# Mutations in a minibinder against an Ideonella ornithine carbamoyltransferase

A site that mixes exposed strand backbone, nonpolar side chains and several arginines makes competing demands: a binder must cover greasy surface without leaving polar groups stripped of water and unpaired. A 94-residue minibinder faced such a site on ornithine carbamoyltransferase from an unclassified Ideonella, possibly one domain of the enzyme. All structures and binding effects described here were predicted by computation, not measured.

Target sequence: MPQPDSATSARRRFMLNSLPPPVQGSSAPLSASERTGLMASARALKQSVLGGAPRPSLRGTNLGLVTESEGSGEAALFQAAALELGARVVCIRPSVAHIASPDAVRDTARVLGRLYAALECQGLPPAVVAQIRQHAGVPVFDSLAGNDHPSAALAMELGDEAEGGLNRRCVLQAALLGALAAA

Starting binder sequence: SNYSDFILKRIDVSTEDGRFIVRLHLYTEDGSRAMTVIFTFYEDGTITLELKPGNEDGIEDEEEYDDDDDDDDYDFELDEVRAVRDALRERRDR

Modelled complex:
């Protein structure tokens, strides 16, 4: 049953924080609602940076980065975006045999969900990410920092190409902050 | 506590011969000291804890810490070690 007055609800403690969670699955298109909310939040973050106003802080927040390739550009982008907000990122590297075992993946997801407020998965089969999402109990992203993630195209719409790196990080940060607030 | 100055840098998870192995790689902030905490979960439900000084990734002769021990000195100020132990104990009860 939809909530007919969610736009007027005072239960959200941060007004810019009513973004829907990121899309499940790494390549699925964003809904109109997800796109609108994500763009609004990313724009506000960018204006804060450009105007010297404080951004939401993730100081004291621990995030997990599940990847076999911690030195990749995709991993570096996620780490940089999270660090700019004050979060700490810990890399988790699973073996190939571990990924092939659904029971092992489930148990690992439960551990990681007790350790971290959210997880970014990169380079994992979609079925493995789905298992992690099912059991972690925290927001789980699939390649949020990836070039093919639907949110990456929104960085091009955010504004000046001369600040493309800032635009990309702001979109990523908006998605991250929105998911953490909804959790 | 021996863990109060350590920061968790990396977690390696692997599955070997029906065992889950979780390696927590810990370093002091200045990088001068390292420690690896190794949890092994066996098919029979046994969980072992091994603390190895330095950055050694190999499995040594197993030293079994009693996870039912009421003395929690080893993980007093390192929430990650406690969380891993608690999650592995929860798996054992299934």
């Amino acid at each position: 049953m939809p909530q007919p007055d969610s736009a007027t609800s005072a239960r959200r403690r941060f007004m810019l924080n009513s973004l829907p969670p990121p899309v499940q699955g790494s390549s699925a298109p964003l809904s109109a609602s997800e796109r609108t909310g994500l763009m609004a939040s990313a724009r506000a973050l960018k204006q804060s940076v450009l105007g010297g106003a404080p951004r939401p802080s993730l100081r004291g927040t621990n995030l997990g980065l599940v990847t076999e390739s911690e030195g990749s550009g995709e991993a570096a982008l996620f780490q940089a975006a999270a660090l700019e907000l004050g979060a700490r990122v810990v890399c988790i590297r699973p073996s190939v045999a571990h990924i092939a075992s659904p029971d092992a993946v489930r148990d690992t997801a439960r551990v990681l969900g007790r350790l971290y407020a959210a997880l970014e998965c990169q380079g994992l089969p979609p079925a493995v990410v789905a298992q992690i999402r099912q059991h972690a109990g925290v927001p789980v992203f699939d390649s949020l920092a990836g070039n093919d993630h639907p949110s990456a195209a929104l960085a091009m719409e955010l504004g000046d190409e001369a600040e493309g790196g800032l635009n990309r990080r702001c979109v990523l940060q908006a998605a991250l902050l929105g998911a953490l607030a909804a959790a | 506590s021996n863990y109060s100055d350590f920061i968790l840098k990396r977690i390696d998870v692997s599955t070997e011969d029906g065992r889950f192995i979780v390696r927590l790689h810990l370093y002091t902030e200045d990088g001068s000291r390292a420690m690896t905490v190794i949890f092994t979960f066996y098919e029979d439900g046994t969980i072992t804890l091994e603390l190895k000084p330095g950055n050694e990734d190999g499995i040594e002769d197993e030293e079994e810490y009693d996870d039912d021990d009421d003395d929690d000195d080893y993980d007093f100020e390192l929430d990650e070690v406690r969380a891993v132990r608690d999650a592995l104990r929860e798996r054992r009860d299934r």

The binder's first strand paired with the target strand around C91 and R93, while its helix lay against the target helix bearing D107, V111 and R114. Each design was made from, and compared with, the best so far, called the baseline.

## A87D/R94E

Binder helix residue A87 rested against target V111 and R114, whereas binder loop residue R94 had no lasting contact. Making both acidic gave a large predicted loss and no reliable binding geometry. A carboxylate pressed against target V111 may have been costly, although the mutations were not separated.

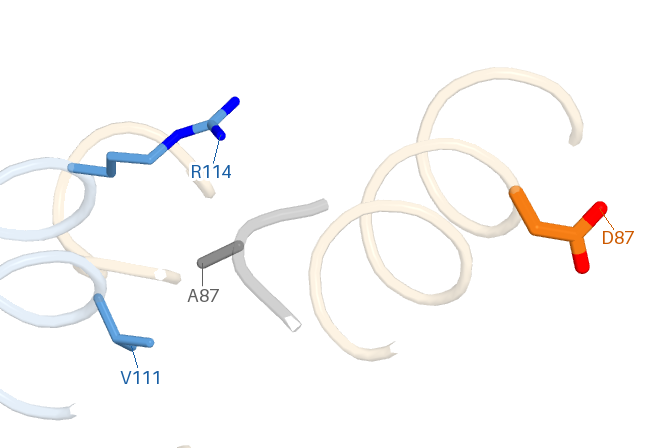
A87D overlaid on the earlier pose near target V111 and R114, with the old side chain gray, the new one orange and target residues blue. Only one of the repeated predictions is pictured each time, with dashes for its possible hydrogen bonds; a bond that most other predictions lack is treated as absent in the text.

## I7L/R10I

On the binder's first strand, I7 grazed target R88, and R10 lay against target C91, near the like-charged R93. The design came out far behind in the prediction and could not be placed confidently. Any relief of charge repulsion was apparently outweighed, and the starting sequence remained the baseline.

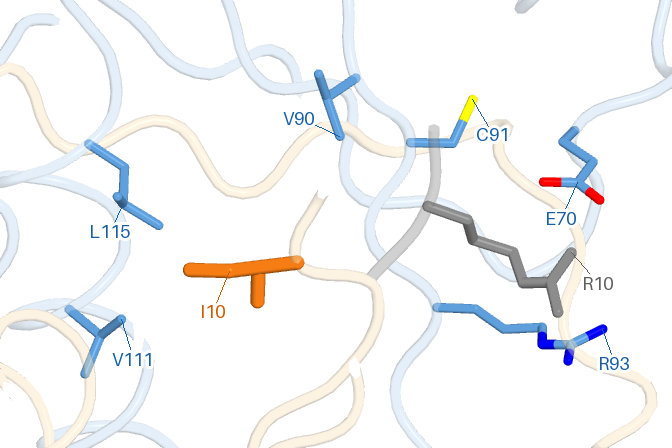
R10I overlaid on the earlier pose near target E70, C91 and R93.

## R91L

Binder helix residue R91 leaned on target D107 and formed a salt bridge with it. Leucine brought a large predicted gain and was carried forward. It contacted target D107 and R110, and binder F20 now reached target T108. An exposed salt bridge can be worth little, and leucine probably covered this stretch of helix without bringing a positive charge near target R110.

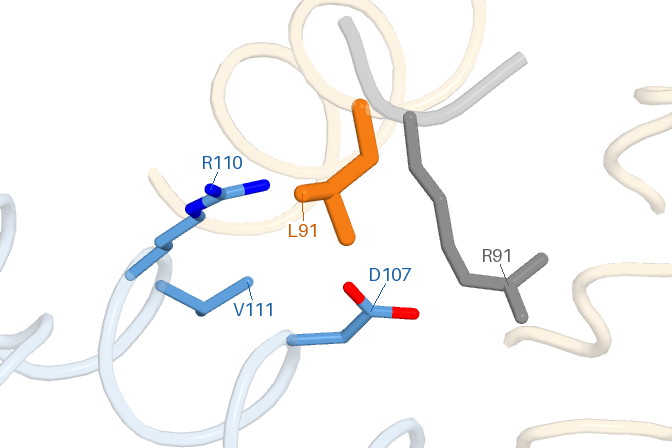
R91L with target D107, R110 and V111.

## I11M/V13F

In the baseline, binder I11 touched target V90 and I92, and binder V13 touched target I92, P94 and H98; both made backbone hydrogen bonds to the target. The pair was computed to be favorable and joined R91L in the baseline.

Those backbone bonds persisted. M11 reached target L115 and Y116, while F13 nestled among target I92, H98, T108, V111 and L112. New backbone hydrogen bonds linked binder K9 to target C91, and binder S14 and T15 to target H98. The longer side chains plausibly filled the space between the target's strand and helix, but neither could be credited alone.

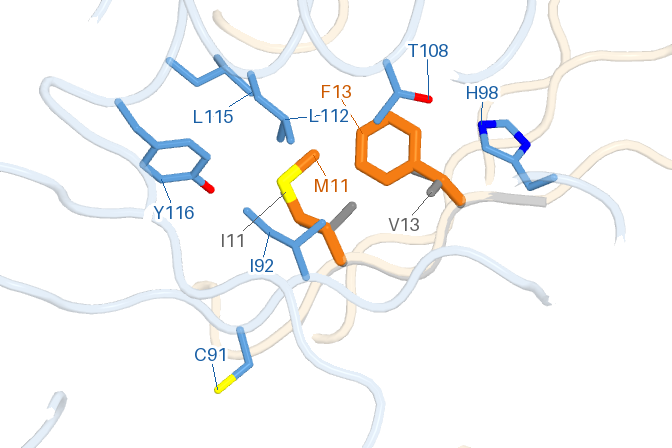
I11M/V13F with target I92, H98, T108, L112, L115 and Y116.

## D12Q

Binder D12, initially in a salt bridge with target R93, now only brushed it. Glutamine was computed to be strongly unfavorable. It too brushed R93, but the hydrogen bonds from binder F13 to target S95 and binder T15 to target H98 disappeared, as did packing between binder E90 and target R114. The local contacts did not explain so large an effect, though the negative charge may have mattered near target R93.

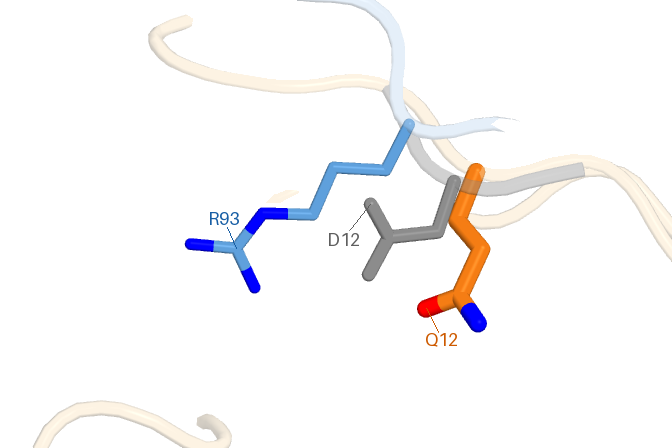
D12Q beside target R93.

## S1P/D73Y

Binder S1 and D73 lay in loops with no persistent target contact. The prediction was essentially unchanged, and neither mutation was kept. Proline and tyrosine likewise stayed clear of the target.

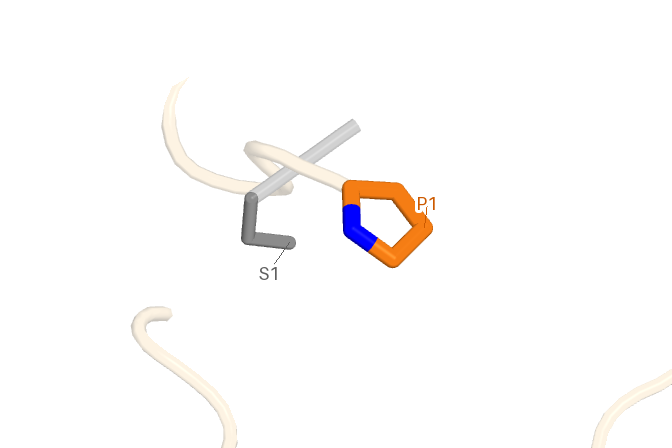
S1P, with no target residue close enough to draw.

## E60V

Binder E60 was another loop residue without a steady partner on the target. With valine, the design came out level in the prediction and was not adopted. V60 made no stable contact either, so this charge seemed dispensable.

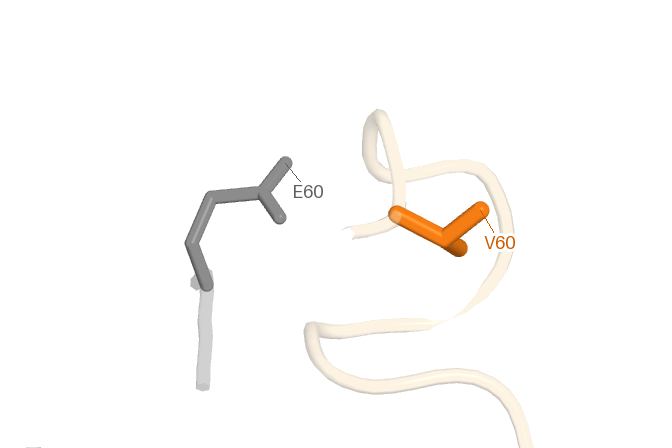
E60V, with the old binder overlaid on the new pose and no target residue close enough to draw.

## R10Y/M11V

Binder R10 by now formed a salt bridge with target E70 and lay against C91 and R93; binder M11 touched target L115 and Y116. Replacing both produced a predicted loss. Y10 kept the packing and hydrogen-bonded to target R93, but the bridge was gone. V11 retained only its backbone bonds, and binder K9, F13 and S14 each lost a hydrogen bond to the target. Either the missing charge or the shorter side chain could have contributed.

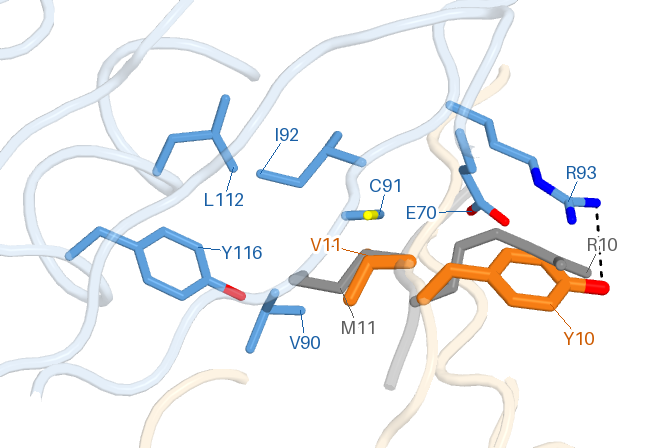
R10Y/M11V with target E70, C91, R93 and Y116.

## F13Y/V84L

Binder F13 occupied the largely nonpolar pocket around target I92, V111 and L112, and binder helix residue V84 touched target L115. Enlarging both was computed to be highly unfavorable, leaving no dependable pose. A buried hydroxyl or a crowded helix contact could have been responsible.

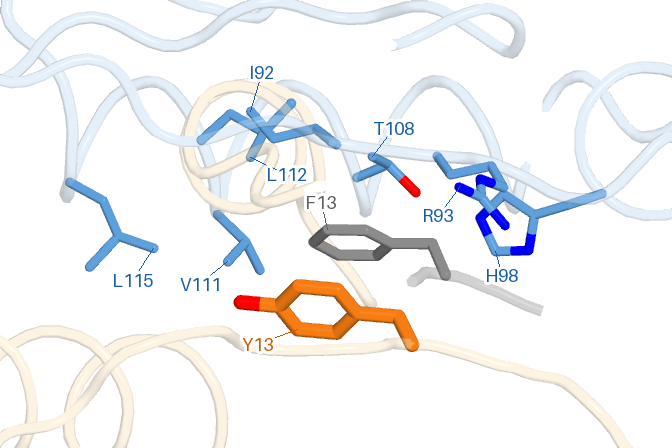
F13Y overlaid on the earlier pose among target I92, H98, T108, V111 and L112.

## E80S

Binder helix residue E80 formed a salt bridge with target R88. Serine led to a large predicted loss. It found no steady partner, the binder shifted, and the backbone bond between binder K9 and target C91 was lost. This ion pair, unlike the one removed by R91L, probably helped hold the binder in position.

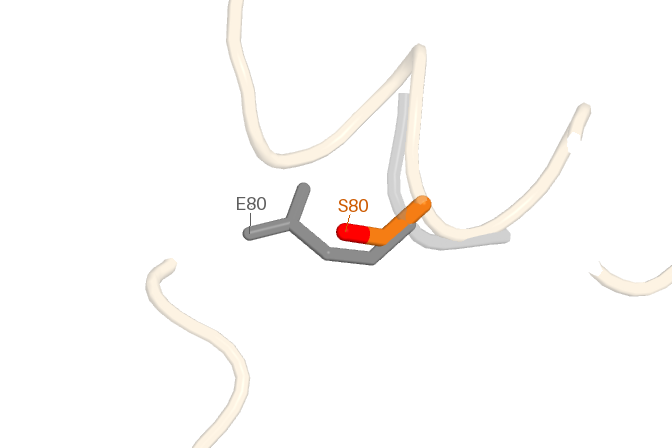
E80S, with the old binder overlaid on the new pose and no target residue close enough to draw.

## S14V

Binder S14, on the first strand, made a backbone hydrogen bond to target H98. Valine was computed to be about neutral and was not retained. It only skimmed target S95 and H98, suggesting that neither the bond nor the serine hydroxyl was essential.

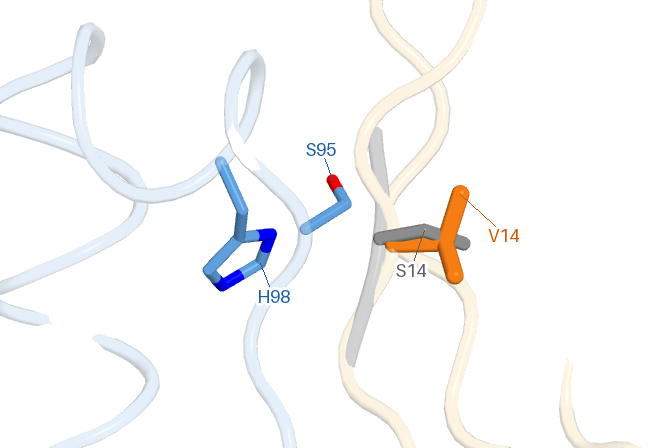
S14V with target S95 and H98.

## F13N

The ring of binder F13 lay between target strand residue I92 and helix residues including T108 and L112. Asparagine put the design far behind in the prediction, with no trustworthy placement. A small polar amide would presumably leave the pocket underfilled and lose water without finding good hydrogen-bond partners.

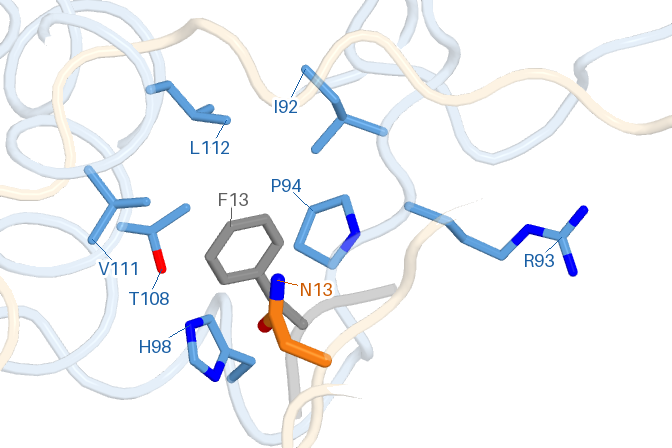
F13N overlaid on the earlier pose among target I92, H98, T108 and L112.

## M11V

Binder M11, which reached target L115 and Y116, was this time changed alone. A large predicted loss followed. V11 kept its backbone bonds to target C91 and R93 but lost the side-chain packing, and the hydrogen bonds of binder K9 and S14 vanished again. Valine suits strands, yet it was probably too short here. The milder loss with R10Y/M11V suggested that tyrosine had partly compensated.

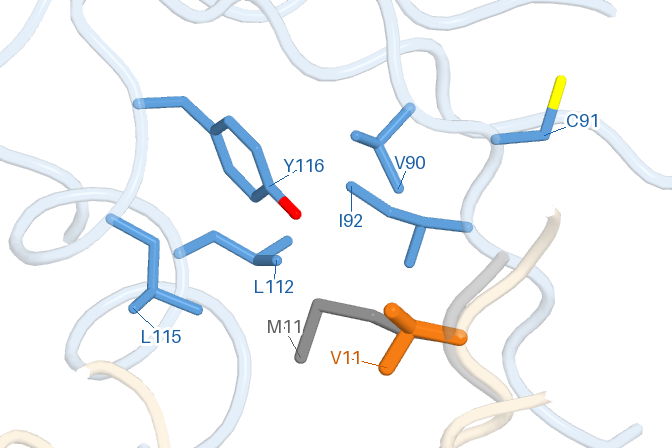
M11V with target V90, I92, L115 and Y116.

## K9M/F13T

Binder K9 bonded to target C91 through its backbone, and binder F13 filled the pocket beside target T108. The combination was computed to be very unfavorable, and its pose was uncertain. Methionine could in principle make the same backbone bond, so the small, polar threonine was the likelier cause, though it was not tested alone.

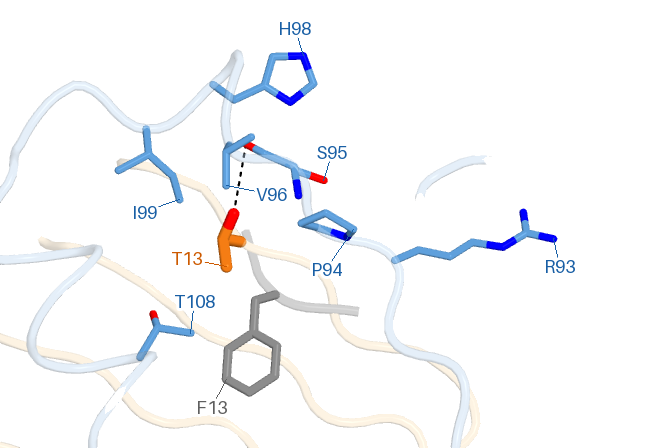
F13T with target R93, P94, S95, H98 and T108.

## I7L

Binder I7 had only marginal contact with target R88. Leucine alone made no appreciable difference to the prediction, and the baseline stood. L7 had no lasting target contact, and binder T15 lost its backbone bond to target H98. This tolerance pointed to R10I as the cause of the earlier I7L/R10I loss, although the baselines differed.

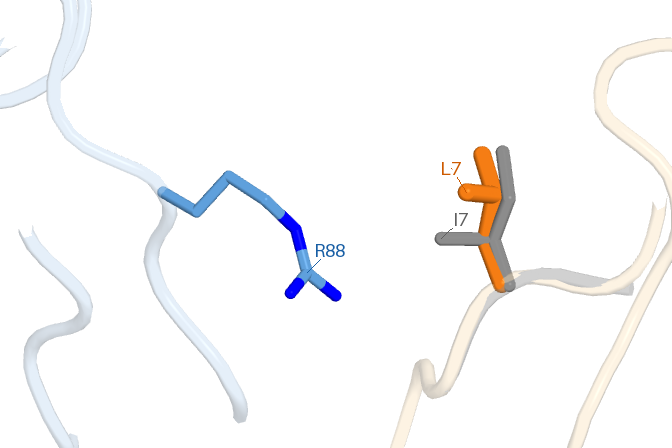
I7L beside target R88.

## F13Q

Binder F13, with its ring against target I92, H98, T108, V111 and L112, was changed to glutamine. The predicted loss was large, and no convincing complex emerged. The extra length relative to asparagine did not help, consistent with a pocket that disfavored polar amides.

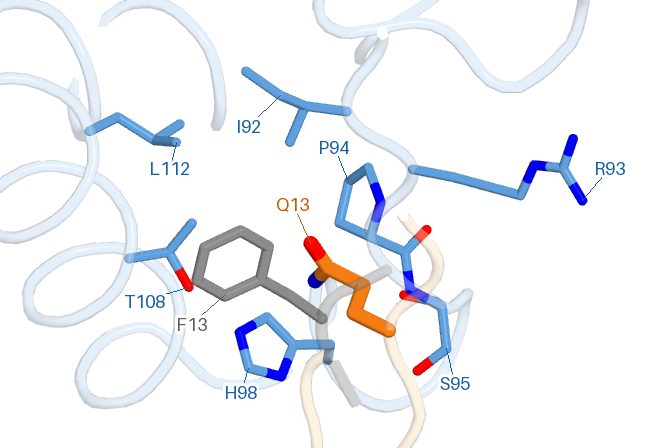
F13Q overlaid on the earlier pose among target I92, H98, T108 and L112.

## M11E

Binder M11 presented a flexible, uncharged side chain to target L115 and Y116. With glutamate, the design fell far behind in the prediction and lacked a well-defined pose. Glutamate has comparable reach, but burying its charge was probably costly. Together with M11V, this suggested a need for both length and nonpolar character.

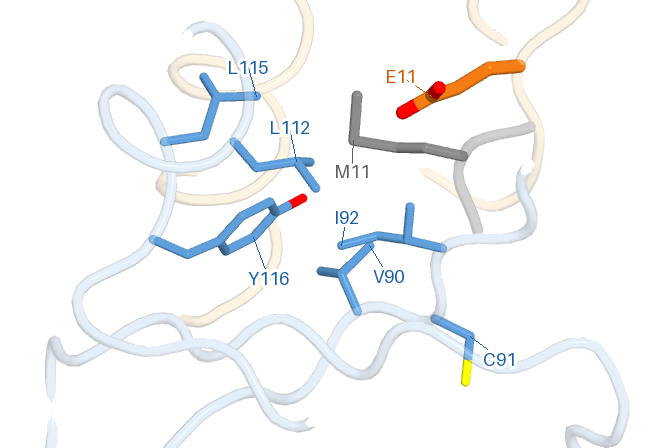
M11E overlaid on the earlier pose near target I92, L112, L115 and Y116.

## F13L/A83F

Binder F13 sat in its pocket by target I92 and L112, while binder helix residue A83 just reached target L115. The two mutations were computed to be strongly unfavorable, with no reliable docking arrangement. Leucine may have fitted less well than a flat ring, or F83 may have crowded target L115; this design could not distinguish the two.

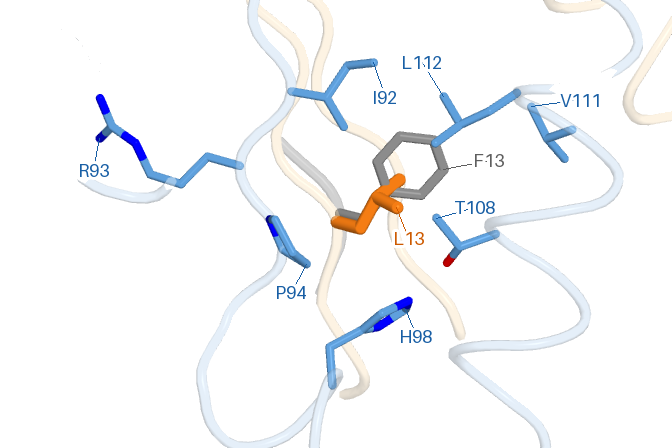
F13L overlaid on the earlier pose among target I92, T108, V111 and L112.

## The resulting binder and what the site favored

The best design carried I11M/V13F/R91L. It came out far ahead of the starting binder in the prediction, with a confidently modelled interface.

Final binder sequence: SNYSDFILKRMDFSTEDGRFIVRLHLYTEDGSRAMTVIFTFYEDGTITLELKPGNEDGIEDEEEYDDDDDDDDYDFELDEVRAVRDALRELRDR

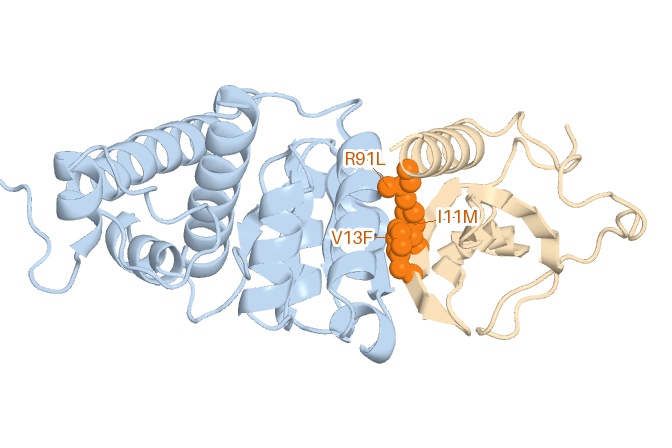
The whole final complex, with the target pale blue, the binder pale orange and side chains that differ from the start as orange spheres.

The predictions favored a binder strand paired by backbone hydrogen bonds with target C91, R93 and S95, and anchored by two nonpolar side chains. Methionine at binder position 11 reached target L115 and Y116, and phenylalanine at position 13 filled the pocket formed by target I92, H98, T108, V111 and L112. On the binder helix, leucine was preferred to arginine at position 91, against target D107 and R110. Acidic residues were favored at binder position 80, paired with target R88, and at position 12, near target R93. Binder R10, paired with target E70, also appeared worth keeping, on less direct evidence.

The predictions argued against a short or charged side chain at binder position 11, a polar amide at 13, and neutralizing 12 or 80. Extra bulk at binder 83 or 84 and charge at 87 were suspect, but were tested only alongside other mutations. The changes tried at binder positions 1, 7, 14, 60 and 73 were tolerated without predicted benefit.